The target is an ATP-binding protein from Leptospira.

Target sequence: MDPKSQKTHTFPNDLSELAKVREEVRSFLGNDCGDILRGRLVFAIDEAVTNVIEHGFPDQRSSRVELKMRKNRDFWRFTITDEGIPFDPTLKKSDTWKELFETGADGGFGLRSLKKIMTVRYKRLERPARNRLTLIHSRKENDLR

Starting minibinder sequence: MTEKEELFQYFRERPHVLVEFVARRLKAAGDTDPAELELQSKTLYGTLMDIAKEFRAAEERAQ

Folding the sequences together gives this model.
Amino acid sequence: MDPKSQKTHTFPNDLSELAKVREEVRSFLGNDCGDILRGRLVFAIDEAVTNVIEHGFPDQRSSRVELKMRKNRDFWRFTITDEGIPFDPTLKKSDTWKELFETGADGGFGLRSLKKIMTVRYKRLERPARNRLTLIHSRKENDLR
Amino acid sequence: MTEKEELFQYFRERPHVLVEFVARRLKAAGDTDPAELELQSKTLYGTLMDIAKEFRAAEERAQ
Repeated sequence: MDPKSQKTHTFPNDLSELAKVREEVRSFLGNDCGDILRGRLVFAIDEAVTNVIEHGFPDQRSSRVELKMRKNRDFWRFTITDEGIPFDPTLKKSDTWKELFETGADGGFGLRSLKKIMTVRYKRLERPARNRLTLIHSRKENDLR
Repeated sequence: MTEKEELFQYFRERPHVLVEFVARRLKAAGDTDPAELELQSKTLYGTLMDIAKEFRAAEERAQ
């Protein structure tokens, strides 16, 4: 029987925090998943948090980001909450494949890979105004293999 | 050849482009750990190759 487990990590909106975020996700995943899946989930969360930090605070104000992690036998769930400006990463169009091919540009690689690994949901909340991004990996979404 | 197939062939022949992408992102975060670069680069490459395999399998089933 899988015990319910939950952990919250709150951190400044600074890219230098990403190394710690990755370690927190790895520690939470533990031995409950294989190395390939662990790497992909860590990569997905790293990209999601990066997008929050890079797009959420154009005025460069100091703020905090909350990563909530939950697991049971059916899923891994990650919820990222921030008080930045509205930004729905699920609406971003990928760069054309030609642009990526000709330049090797990094536009869209992270987001495109993220949607292949996890179900991604976005909601703009109010009272207080904030973004909530939910990323879920389950057996059904794992058919990407 | 479709654009997706061109993209997959491009990265299969030039994996260093993916390494450079990851390195740039890690550098922006102040993280220069070679083990993290290797891990993320392998993860990204493997993910793209799995997508290519699913695309090919879907085409074969449609014939």

All structures and effects on binding described here are computed predictions, not measurements.

The first round applies E6I and E36D to the starting binder, and predicted affinity falls sharply. Binder E6 had no steady contact, whereas E36 formed salt bridges with the target's R22 and R26. The shorter aspartate may not reach those arginines, but the variant cannot be placed reliably and neither mutation is tested alone. The starting design remains the current lead.

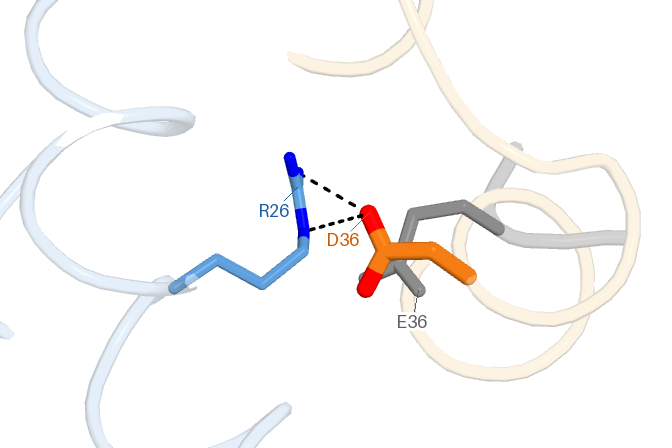
E36D near target R26, with the old binder laid onto the new pose, the old side chain gray, the new one orange and target residues blue. The close-ups each come from a single predicted structure, whose polar contacts are dashed; the text goes by what most predictions agree on, which may be fewer bonds.

Round two pairs R24K with T47E, and the result is predicted to bind much worse. In the lead, R24 on helix 2 makes a salt bridge with target D106, and T47 on helix 3 hydrogen-bonds to target R40. Disturbing either could be costly, and without a trustworthy model of the new complex the cause stays open.

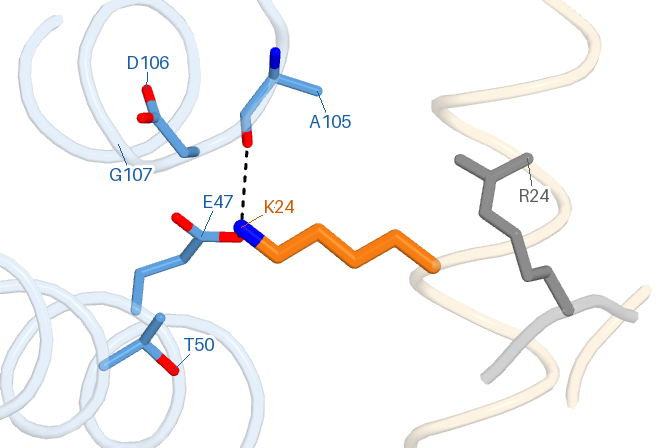
R24K with target E47, T50 and D106, the old binder overlaid on the new pose.

E3D and R25M, in round three, come out far behind in the prediction. Binder E3 had no consistent partner, while R25 paired with target E47. Methionine lacks the charge for that salt bridge, which makes it the likelier cause, although the mutations arrive together and the new binding mode is uncertain.

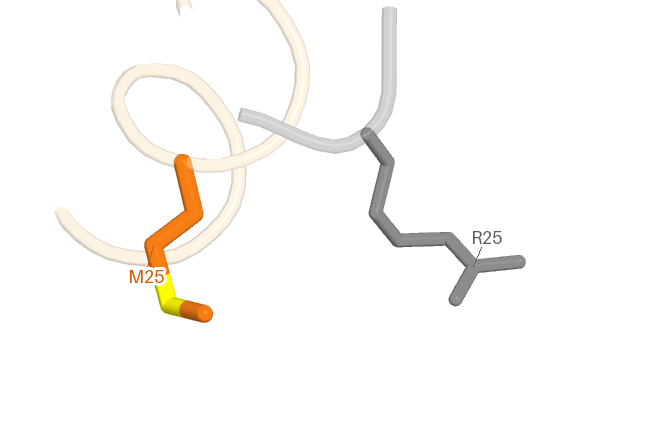
R25M, the old binder overlaid on the new pose, with no target residue near enough to draw.

Round four makes the single mutation F11L, and predicted affinity rises greatly. This helix 1 phenylalanine only grazed target F109, and the leucine has no steady target contact. The gains appear elsewhere: binder V17 and L18 now rest against target F109, and binder A29 reaches target L18. A smaller residue at position 11 may let helix 2 settle more closely onto the target. This variant becomes the current lead.

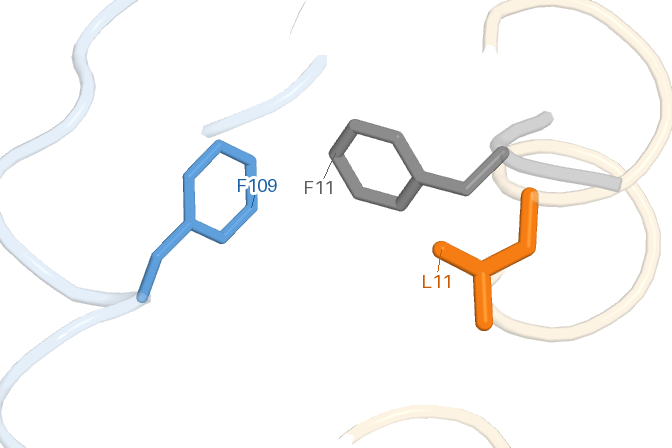
F11L beside target F109.

In round five, A28Y is predicted to be very harmful. The alanine, on helix 2, sat just within reach of target L15. There may be too little room for a tyrosine ring, though the modelled complex is too uncertain to show a clash.

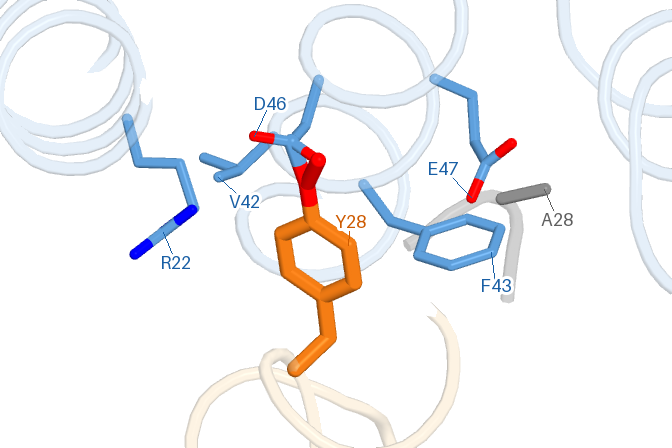
A28Y with target R22, F43, D46 and E47, the old binder overlaid on the new pose.

Round six tries A29T, which is expected to reduce affinity. The alanine nestled against target L15 and L18. Threonine keeps the L18 contact and adds a hydrogen bond to target R22, but it leaves L15, and binder Q40 loses its hydrogen bond to target D46. A branched side chain seems to fit this nonpolar spot less well than a methyl group, so A29 stays.

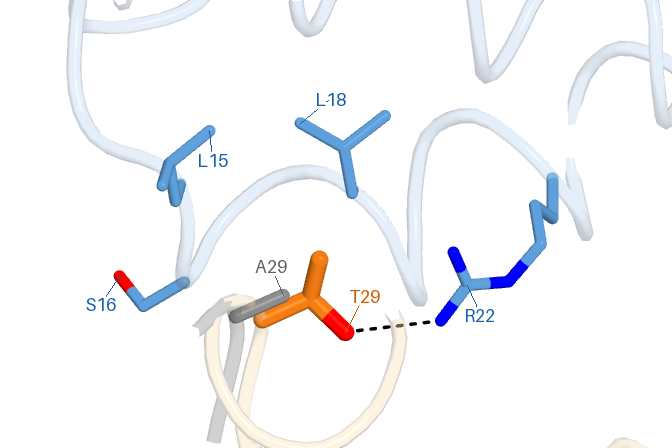
A29T among target L15, S16, L18 and R22.

With T47Y in round seven, predicted affinity falls. The threonine hydrogen-bonded to target R40 and lay against S113, K116 and I117. Tyrosine touches the same residues but bonds to the S113 backbone instead. Meanwhile binder V17 and L18 lose target F109, and binder F21 loses target D106, suggesting that the large ring props helix 2 away from the surface.

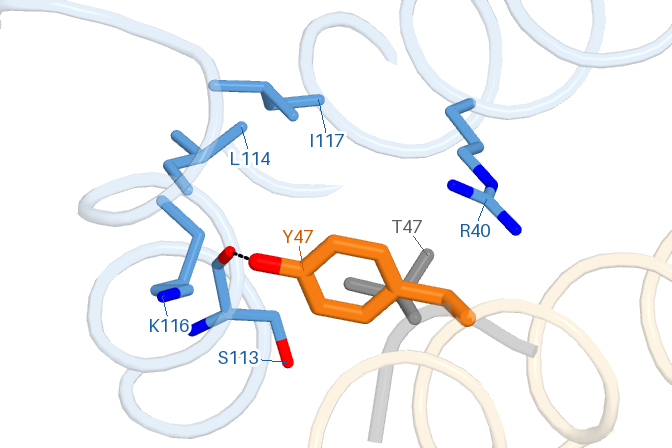
T47Y among target R40, S113, K116 and I117.

Round eight introduces E54D, which is expected to enhance affinity. The glutamate on helix 3 both leaned on target K116 and formed a salt bridge with it, and aspartate keeps only the bridge. Elsewhere, binder L11 gains contact with target F101, and binder L48 with target W97. Holding the charge pair on a shorter side chain may draw these hydrophobic surfaces together. E54D joins F11L in the current lead.

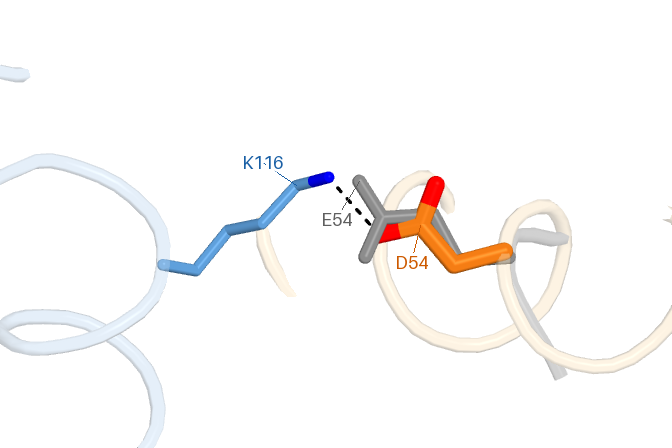
E54D beside target K116.

Y10L comes out ahead in the prediction for round nine. The tyrosine lay across target W97, K98 and F101, while leucine touches just the aromatic W97 and F101, a natural match for a nonpolar side chain. Binder E3 gains a salt bridge to target R112 and binder R14 meets F101, although binder T47 loses its hydrogen bond to target R40. The benefit may come from a small shift of helix 1, and Y10L is carried forward.

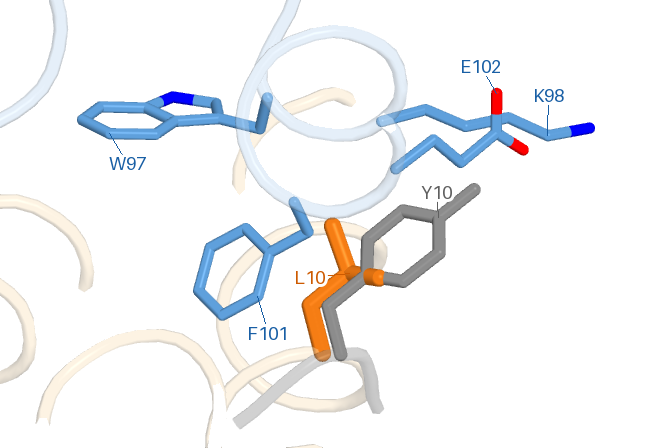
Y10L with target W97, K98, F101 and E102.

Round ten tests R14P, and predicted affinity drops steeply. The arginine, in the loop after helix 1, rested on target F101, and proline gives up that contact. Binder L11 also loses F101 and binder V17 loses target F109. New contacts elsewhere, including binder T47's restored bond to target R40, do not compensate. Proline's constrained backbone may reshape the loop and loosen the hold on these phenylalanines.

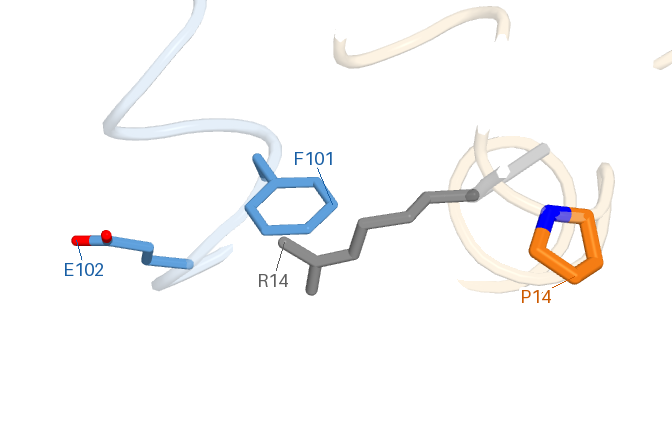
R14P near target F101 and E102.

E6R, in round eleven, is predicted to be harmless but no help. Either side chain lies against target K98, so reversing the charge here seems to matter little. Binder E3 loses its salt bridge to target R112, while binder T47 regains its bond to target R40. The current lead keeps E6.

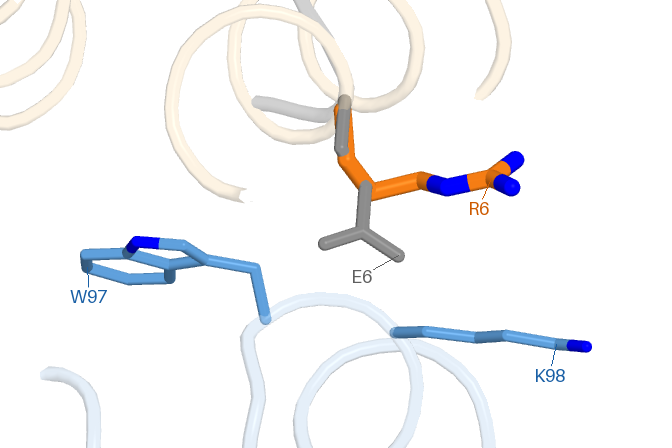
E6R near target W97 and K98.

Round twelve makes T47D, and the variant is predicted to bind far worse. The lead's threonine fits against target S113, K116 and I117, whereas the aspartate variant finds no dependable placement. Although target R40 and K116 are positively charged, tucking a carboxylate into this close-fitting site probably costs too much hydration. That would also fit the earlier pair containing T47E.

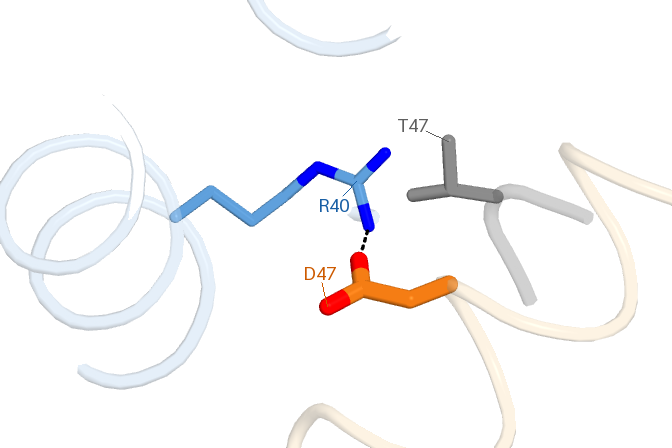
T47D near target R40, the old binder overlaid on the new pose.

In round thirteen, L10K leaves predicted affinity about where it was. Leucine touched target W97 and F101, and lysine touches K98 and F101, presumably through its long hydrocarbon stem. Binder E6 picks up contact with target W97 and a hydrogen bond to the K98 backbone, perhaps making up the difference. The mutation is not kept.

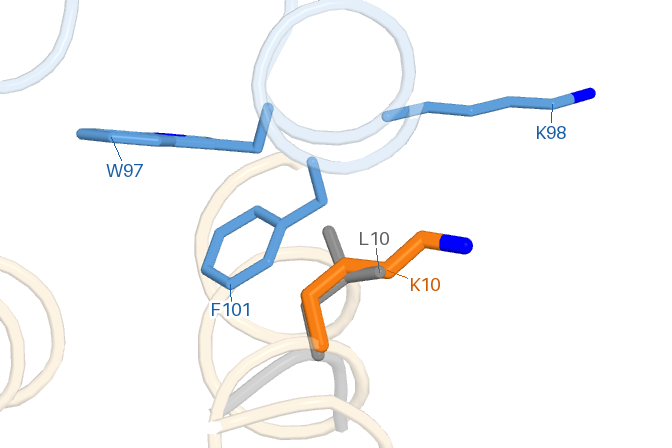
L10K with target W97, K98 and F101.

Round fourteen combines A28F and I51W, which together are expected to reduce affinity severely. Binder A28 only brushed target L15, while I51 sat among target W97, R112 and K116. Both mutations add considerable bulk, and the first echoes A28Y, but the resulting structure is too doubtful to assign blame.

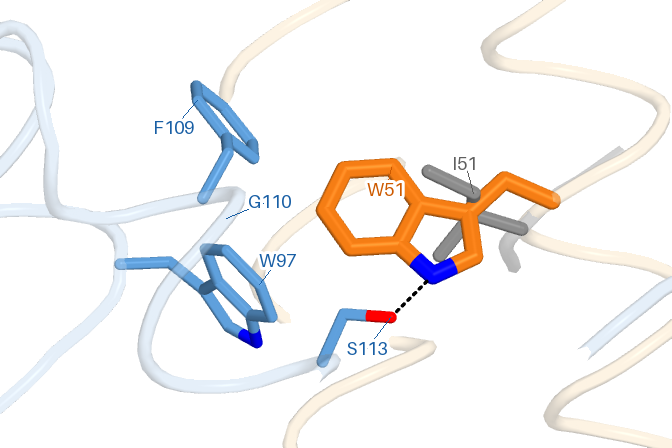
I51W with target W97, F109, G110 and S113, the old binder overlaid on the new pose.

E36Y comes out behind in the prediction for round fifteen. Tyrosine still lies along target R22 and hydrogen-bonds to it, but cannot replace the glutamate's salt bridges to R22 and R26. Binder R25 also loses a salt bridge to target D46, though helix 2 gains contacts with target E47 and T50. These arginines appear to prefer a negative partner with enough reach.

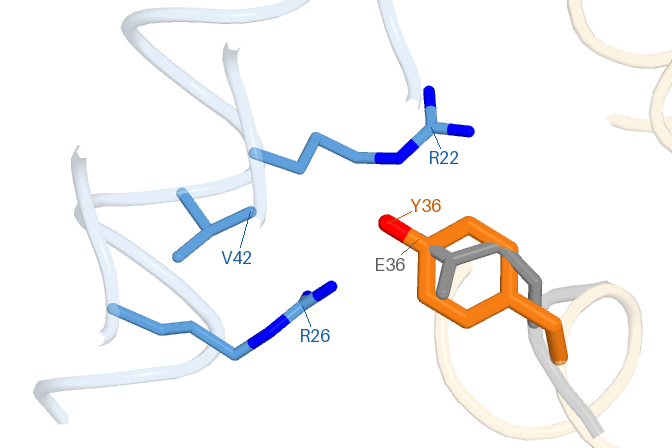
E36Y with target R22, R26 and V42.

Round sixteen brings L7F and A29I, and predicted affinity falls a long way. Binder L7 had rested on target W97, and binder A29 on target L15 and L18. No reliable complex emerges. Crowding at position 29 would agree with the threonine result, but a contribution from L7F cannot be excluded.

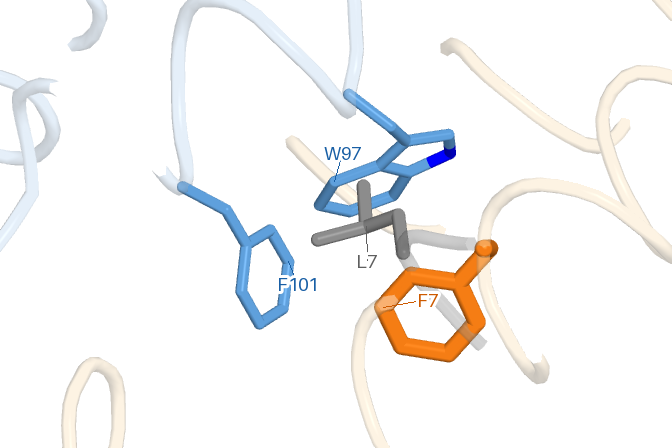
L7F near target W97 and F101, the old binder overlaid on the new pose.

L7A and K42R, in round seventeen, make little predicted difference. Alanine still touches target W97, and neither residue at binder position 42 engages the target steadily. Binder E3 loses its polar links to target W97 and R112, while binder L11 moves against W97, possibly covering for the smaller side chain. The current lead is unchanged.

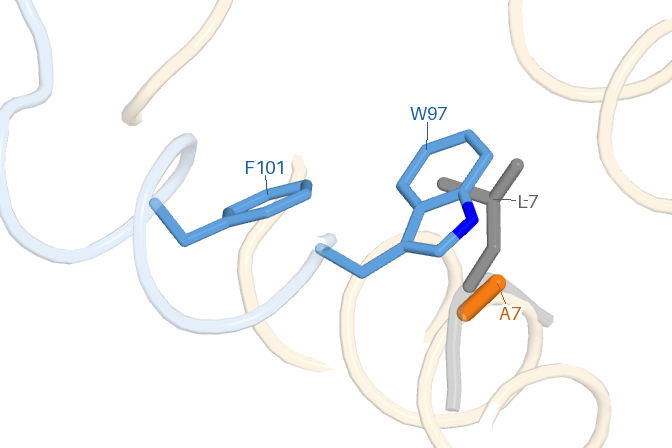
L7A near target W97 and F101.

Round eighteen pairs K4A with L10Y, a combination predicted to be helpful. Binder position 4 has no steady target contact before or after. The restored tyrosine keeps target W97 and F101, extends to K98 and E102, and hydrogen-bonds to E102. Binder F21 and R24 regain their packing and salt bridge, respectively, with target D106, while binder E3 loses its bridge to target R112 and binder I51 leaves W97. This round alone cannot divide the credit, and both mutations enter the current lead.

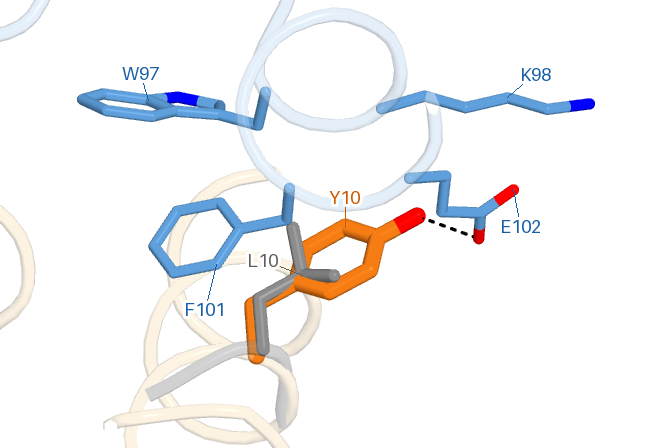
L10Y with target W97, K98, F101 and E102.

Round nineteen applies Y10L to this lead, and predicted affinity holds roughly steady, so tyrosine stays. Leucine keeps target W97 and F101 but gives up K98 and E102, while binder I51 returns to W97. The hydrogen bond to E102 therefore looks dispensable. This points to K4A as the likelier source of the previous gain, though no direct contact explains it. Since Y10L was favored in round nine, its effect seems to depend on the surrounding sequence.

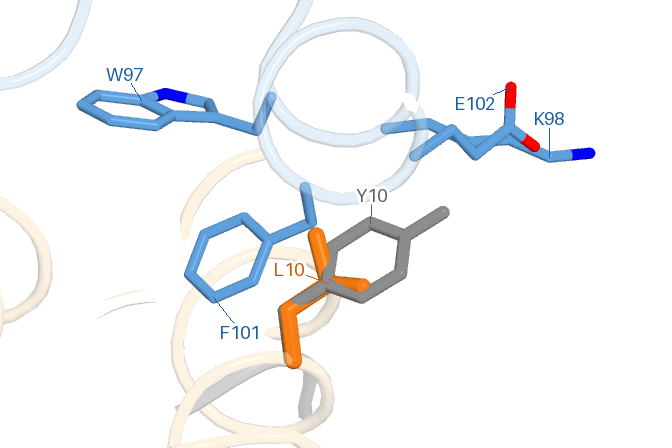
Y10L beside target W97, K98, F101 and E102.

The best design of the series is that of round eighteen. It differs from the start by K4A, F11L and E54D, and is predicted to bind far better, with a confidently modelled interface.

Final sequence: MTEAEELFQYLRERPHVLVEFVARRLKAAGDTDPAELELQSKTLYGTLMDIAKDFRAAEERAQ

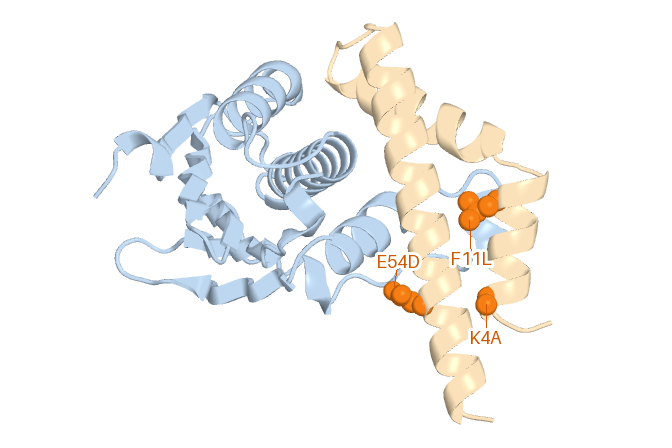
The whole final complex, with the target pale blue, the binder pale orange and the side chains changed by K4A, F11L and E54D as orange spheres.

The predictions favor a binder that covers the target's aromatic W97, F101 and F109 with hydrophobic side chains, supplied here by L7, Y10, L11, V17, L18, F21, L44, L48 and F55, with R14 helping from the loop. On the binder, leucine is preferred to phenylalanine at position 11, and alanine probably to lysine at 4. Positions 6, 7 and 10 are more forgiving.

Around that patch, the favored design matches charges: binder R24 and R25 face target D106 and E47, binder D31 and E36 face target R22, with E36 also reaching R26, and binder D50 and D54 face target R40 and K116. Length appears to matter too, with aspartate favored at 54 and glutamate the best of those tried at 36.

Where the fit seems close, the predictions favor small, uncharged binder residues, namely alanine at 28 and 29 and threonine at 47. They argue against extra bulk at these positions, a negative charge at 47, proline at 14 and removing the charge at 36.